The target is the probable quinol monooxygenase YgiN from Escherichia coli: MLTVIAEIRTRPGQHHRQAVLDQFAKIVPTVLKEEGCHGYAPMVDCAAGVSFQSMAPDSIVMIEQWESIAHLEAHLQTPHMKAYSEAVKGDVLEMNIRILQPGI

The starting binder is a nanobody: EVQLVESGGGLVQPGGSLRLSCAASGFTIRDDYMYWVRQAPGKGLEWVSEIKPYSDTTKYADSVEGRFTISRDNAKNTLYLQMNSLRPEDTAVYYCAKGFFDILFLRGKIDSRGQGTLVTVSS

The site on the target spans a helical stretch that includes M81, K82, Y84, S85 and V88, a strand carrying L93, E94, M95 and I97, and the loop residues R11, P12, K89 and V92. The nanobody's CDR1 and CDR2 loops meet target R11, P12, L93 and E94, while CDR3 lies against the strand and the helical stretch. Residues are numbered sequentially along each chain, without an antibody numbering scheme. All structures and outcomes here come from computation, and none is measured. Each round alters the parent sequence, meaning the best design so far.

Round 1. In CDR1, binder D31 makes a backbone hydrogen bond to target R11, and binder Y33 hydrogen-bonds to the backbone of target L93. What do D31Q and Y33I do together?

Prediction: Computed binding goes down, and the parent sequence stays. The variant cannot be placed reliably on the target. Isoleucine lacks tyrosine's hydroxyl, so losing the bond to target L93 is a plausible cause, though the two substitutions are not separated.

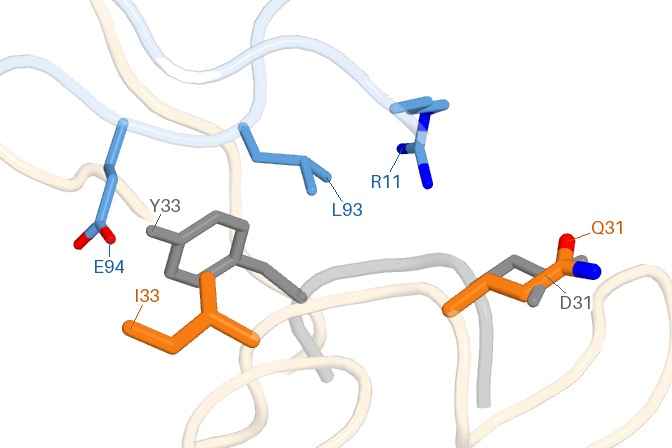
D31Q and Y33I near target R11, L93 and E94, with old side chains in gray, new ones in orange and target residues in blue. The close-ups each come from a single predicted structure, whose polar contacts are dashed; the text goes by what most predictions agree on, which may be fewer bonds.

Round 2. In CDR3, binder I103 rests against target Y84, S85, V92 and M95, and binder L106 against target M95 and I97. How does the design fare with I103V and L106N?

Prediction: Predicted affinity is much higher, and this variant becomes the parent sequence. V103 keeps the isoleucine's partners and adds target V88, while N106 still touches target M95 and I97. Elsewhere, binder Y54 gains a hydrogen bond to target R11. Valine is one carbon smaller and may let the loop settle more snugly against the helix, but either substitution could be responsible for the gain.

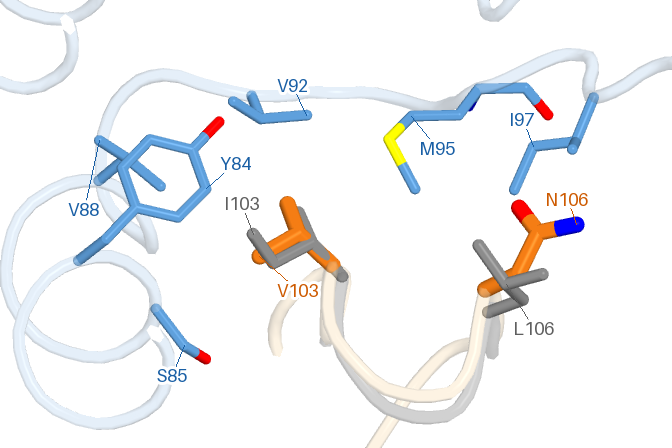
I103V and L106N with target Y84, S85, V88, V92, M95 and I97.

Round 3. Binder L104, in CDR3, now sits against M81, K82 and S85 of the target helix. What follows from L104F?

Prediction: The substitution is predicted to be very harmful and is not kept. No dependable bound arrangement emerges. Both side chains are hydrophobic, so the likely problem is shape: a broad, rigid ring may not fit where leucine does.

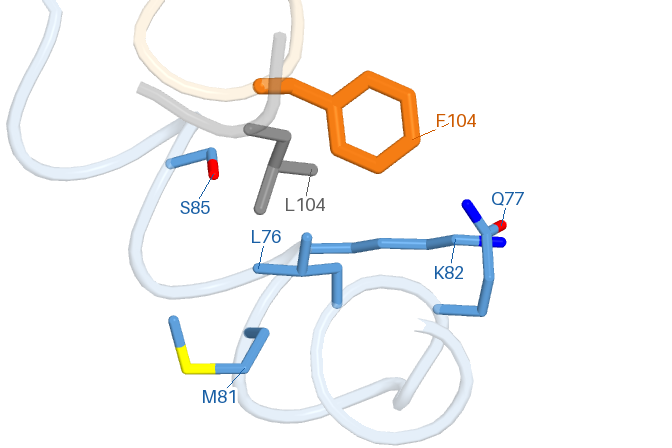
L104F beside target L76, Q77, M81, K82 and S85.

Round 4. Binder D32 in CDR1 forms a salt bridge with target R11. Binder Y54 in CDR2 hydrogen-bonds to that arginine and lies against it and target P12 and L93, while binder F100 in CDR3 touches target K89. What is the effect of D32Y, Y54F and F100Y?

Prediction: Computed binding is about the same, so the parent sequence is retained. Y32 leans on target R11 without a salt bridge, F54 keeps target P12 and L93, and Y100 keeps target K89. Binder N106 loses touch with target M95. The salt bridge and the hydroxyl's bond to the arginine appear dispensable, unless the new packing makes up for them.

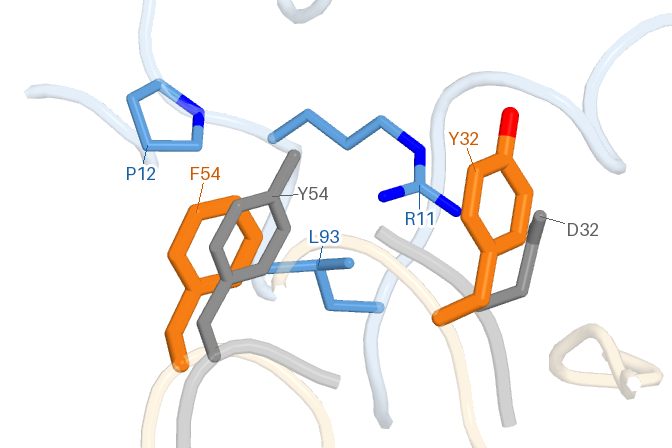
Y54F and D32Y with target R11, P12 and L93.

Round 5. Binder R30 in CDR1 has no lasting contact with the target. Binder Y54 engages target R11, P12 and L93, and binder N106 touches target M95 and I97. What happens with R30S, Y54D and N106L?

Prediction: The set is predicted to diminish binding sharply and is dropped. S30 likewise has no stable partner, and L106 touches the same residues as the asparagine. D54 only grazes target R11 and L93, and binder F101 loses target V92. A short, charged aspartate is probably a poor replacement for a ring lying on proline and leucine, even with an arginine nearby. Undoing the round 2 substitution at position 106 may also contribute.

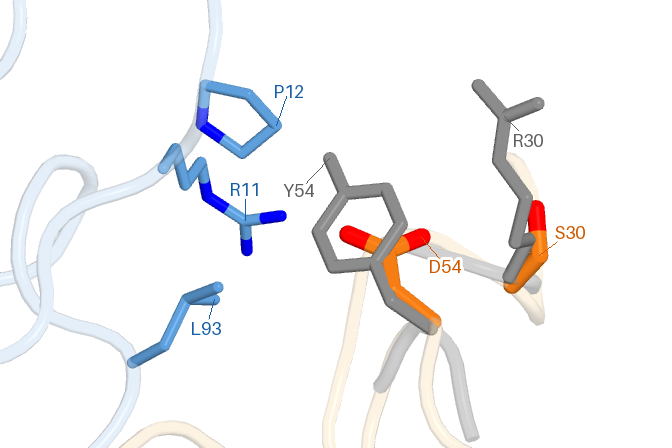
Y54D and R30S with target R11, P12 and L93.

Round 6. Binder Y54 again starts out against target R11, P12 and L93, and binder N106 against target M95 and I97. What if the substitutions are Y54R and N106L?

Prediction: Predicted affinity is lower, and the parent sequence stands. L106 keeps both partners, but R54 touches only target P12. Binder Y33 loses its hydrogen bond to target L93, and binder K52 its salt bridge with target E94. A positive charge near target R11 may push this part of the interface out of position. Because N106L is present here and in round 5, neither loss can be assigned to position 54 alone.

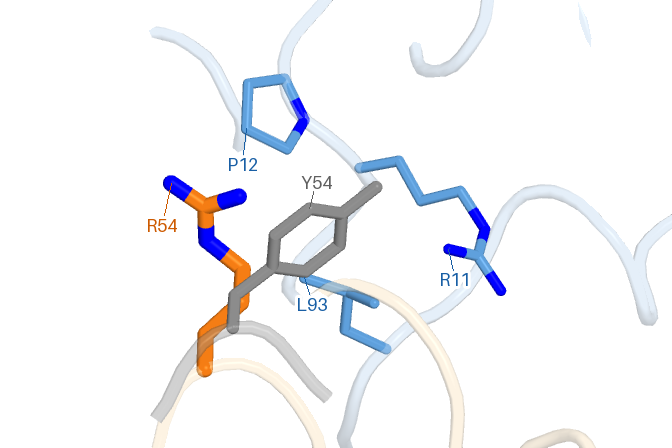
Y54R beside target R11, P12 and L93.

Round 7. Binder F101, in CDR3, lies across target V92, L93, E94 and M95. How does F101N affect the design?

Prediction: Computed binding goes down steeply, and the phenylalanine stays. The variant has no trustworthy placement on the target. A small polar amide presumably cannot replace the broad nonpolar surface that the ring lays along the strand.

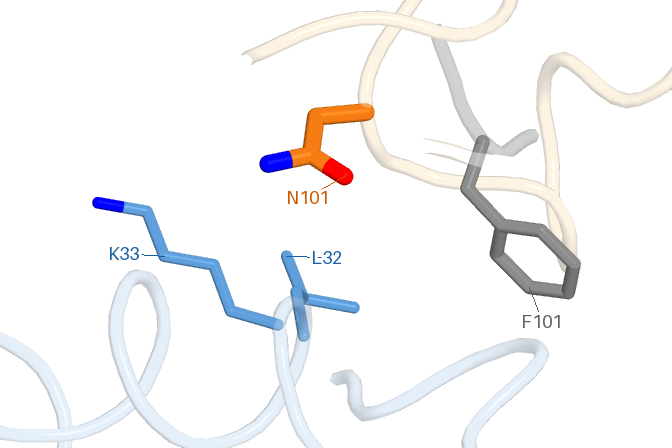
F101N, with the parent binder superimposed on the variant's pose and target L32 and K33 drawn.

Round 8. Binder L104 contacts target M81, K82 and S85. What does L104Y do at this spot on the helix?

Prediction: Predicted affinity is far lower, so the leucine is retained. Y104 hydrogen-bonds to target Q77 and touches target K82, but leaves the other two partners. Binder V103 loses target M95, binder N106 loses target I97, and binder Y54 loses its hydrogen bond to target R11. As with phenylalanine, the ring seems too bulky, and the new hydrogen bond does not appear to repay the disturbed packing.

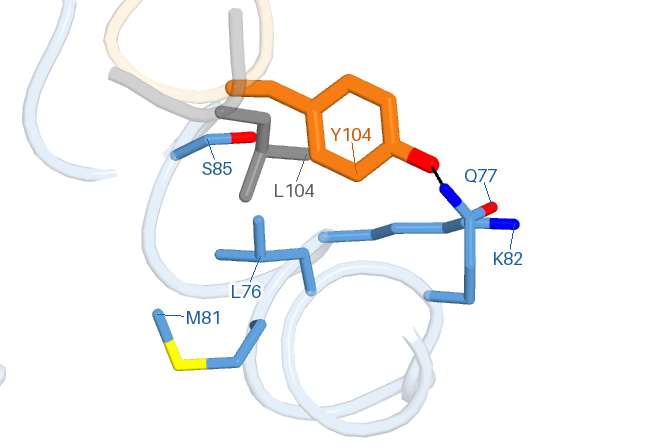
L104Y among target L76, Q77, M81, K82 and S85.

Round 9. Binder D31 has a backbone hydrogen bond to target R11, and binder K52 in CDR2 forms a salt bridge with target E94. What comes of D31E and K52F?

Prediction: The pair is predicted to be harmless, but it brings no gain and is not carried forward. E31 keeps the backbone bond, which need not depend on side-chain length. F52 only brushes target E94, while binder Y33 gains packing against target L93. The salt bridge may be worth little, as is common for those exposed to water, or the added packing may offset its loss.

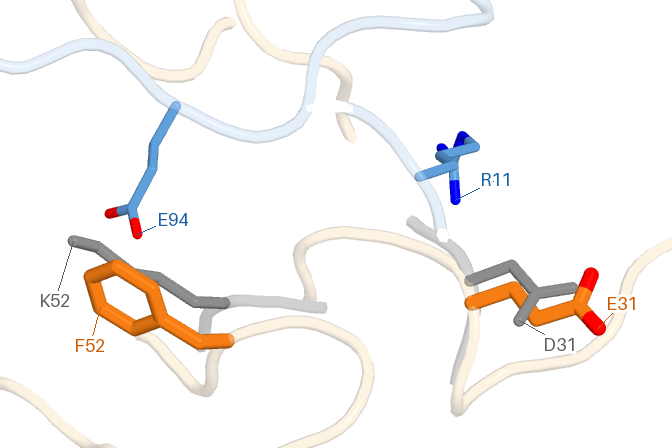
D31E and K52F with target R11 and E94.

Round 10. Binder D32 pairs with target R11, binder F105 in CDR3 has no persistent target contact, and binder N106 touches target M95 and I97. What is the result of D32Y, F105L and N106P?

Prediction: Together they are predicted to be very harmful, and the parent sequence is unchanged. The modelled complex is too uncertain to read contacts from. Proline is the natural suspect, since it restricts the backbone and removes an amide hydrogen, and D32Y is tolerated in round 4. This round does not isolate it, however.

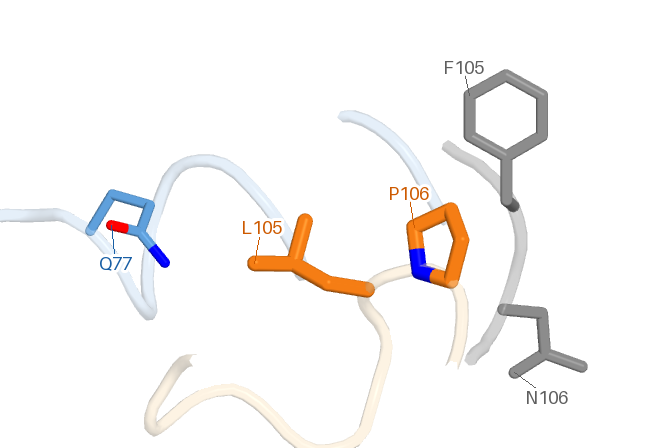
N106P and F105L, with the parent binder overlaid on the variant's pose and target Q77 drawn.

Round 11. Binder F100 rests on target K89. What does F100Y do by itself?

Prediction: Computed binding is essentially unchanged, and the parent sequence stays. Y100 rests on the same lysine. The ring probably supplies the contact, with the hydroxyl adding little.

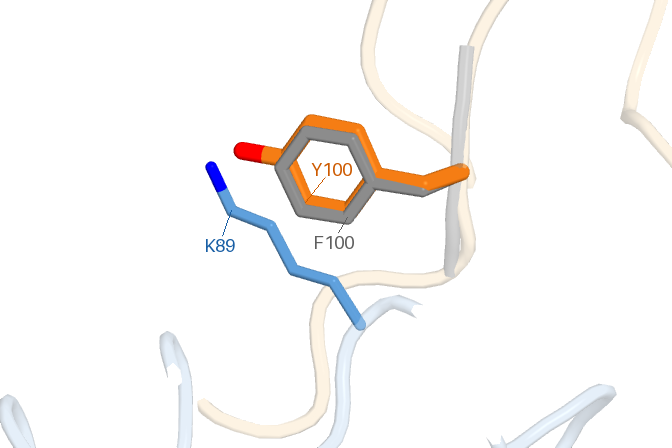
F100Y next to target K89.

Round 12. Binder F105 lies between two CDR3 residues that touch the target but has no steady partner there itself. How does F105L fare alone?

Prediction: It is predicted to be slightly helpful and joins the parent sequence. L105 makes no steady target contact either, so the contacts do not explain the gain. The result does strengthen the suspicion of proline in round 10.

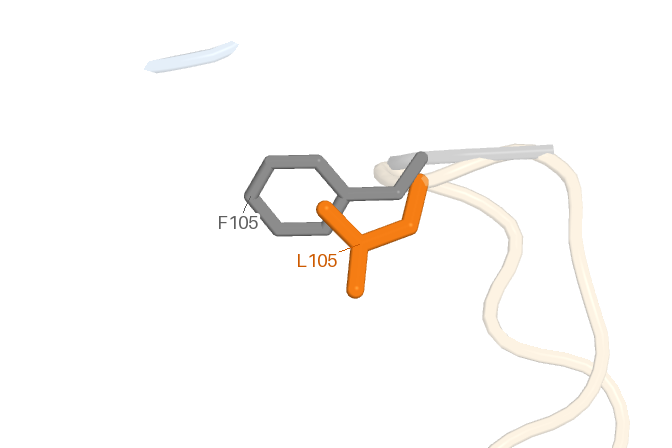
F105L, with no target residue near enough to be drawn.

Round 13. Binder D31 makes its backbone bond to target R11, and binder L104 meets target M81, K82 and S85. What do D31E and L104F do to the new parent sequence?

Prediction: They are predicted to diminish binding greatly and are discarded. E31 preserves the backbone bond, while F104 touches target Q77 and K82 and gives up M81 and S85. Binder N106 loses target M95 and I97, and binder Y54 loses its hydrogen bond to target R11. Taken with rounds 3 and 8, this suggests that a ring at position 104 unseats CDR3.

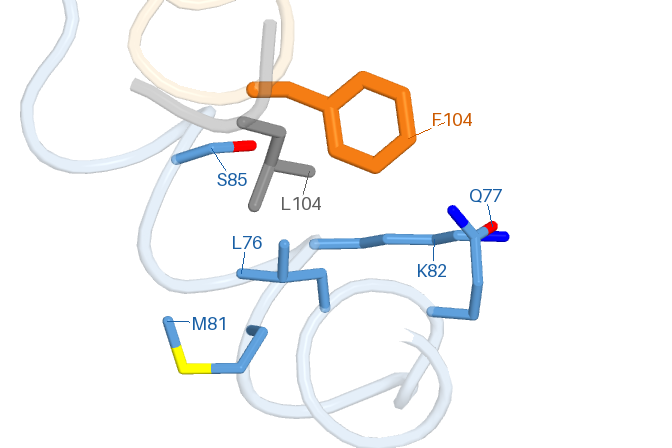
L104F with target L76, Q77, M81, K82 and S85.

Round 14. Binder K52 pairs with target E94, and binder F100 lies on target K89. Where do K52R and F100D leave the design?

Prediction: Predicted affinity is lower, and neither substitution is kept. R52 maintains the salt bridge, while D100 leaves target K89 for a salt bridge with target R11. Binder Y33 gains packing on target L93, but binder Y54 loses its hydrogen bond to target R11 and binder N106 loses target I97. Since K52R is conservative, losing the ring at position 100 is the likelier cause, despite the new charge pair.

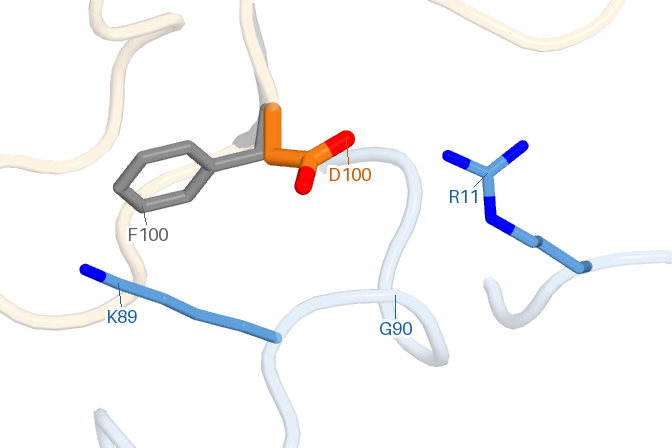
F100D with target R11, K89 and G90.

Round 15. Binder D31 and D32 engage target R11 through a backbone hydrogen bond and a salt bridge, respectively, and binder F100 touches target K89. What is the effect of D31E, D32Y and F100Y?

Prediction: The set is predicted to boost binding slightly, and all three are carried forward. E31 keeps the backbone bond and Y100 stays on target K89. Y32 scarcely reaches target R11, and binder Y54 no longer hydrogen-bonds to it. These contacts do not account for the small gain, and no single substitution can be credited.

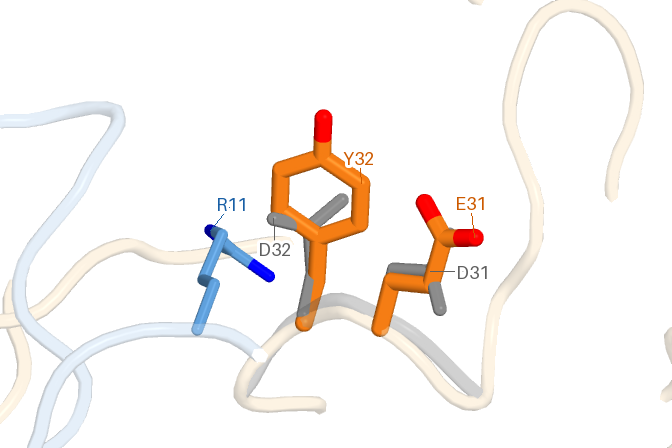
D31E and D32Y beside target R11.

The best design overall is the round 15 variant: EVQLVESGGGLVQPGGSLRLSCAASGFTIREYYMYWVRQAPGKGLEWVSEIKPYSDTTKYADSVEGRFTISRDNAKNTLYLQMNSLRPEDTAVYYCAKGYFDVLLNRGKIDSRGQGTLVTVSS

It differs from the start by D31E, D32Y, F100Y, I103V, F105L and L106N. Its predicted affinity is much higher than the start's, with the largest step coming from I103V and L106N together. Confidence in its modelled interface is moderate.

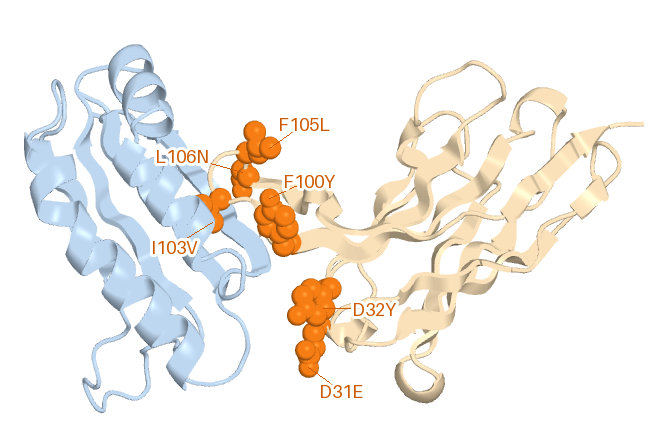
The whole final complex, with the target in pale blue, the binder in pale orange and the side chains that differ from the start as orange spheres.

Against this target, the predictions favor closely fitted, largely nonpolar packing from CDR3. That means phenylalanine at binder position 101 across target V92 to M95, and leucine at binder position 104 against the target helix. They also favor valine at binder position 103, between helix and strand, in combination with asparagine at 106. Either phenylalanine or tyrosine suits binder position 100 on target K89, and leucine has a slight edge at binder position 105.

In the other loops, the better designs keep binder Y33 for its bond to the backbone of target L93, and an aromatic ring at binder position 54 over target P12 and L93. The salt bridges from binder positions 32 and 52 appear replaceable. The clearest things to avoid in the binder are aromatic rings at 104 and a small polar residue such as asparagine at 101. Proline at 106, charged residues at 54, aspartate at 100 and isoleucine at 33 are also disfavored, though each is seen only alongside other substitutions. A new hydrogen bond or salt bridge is not expected to help here if it comes at the cost of the packing.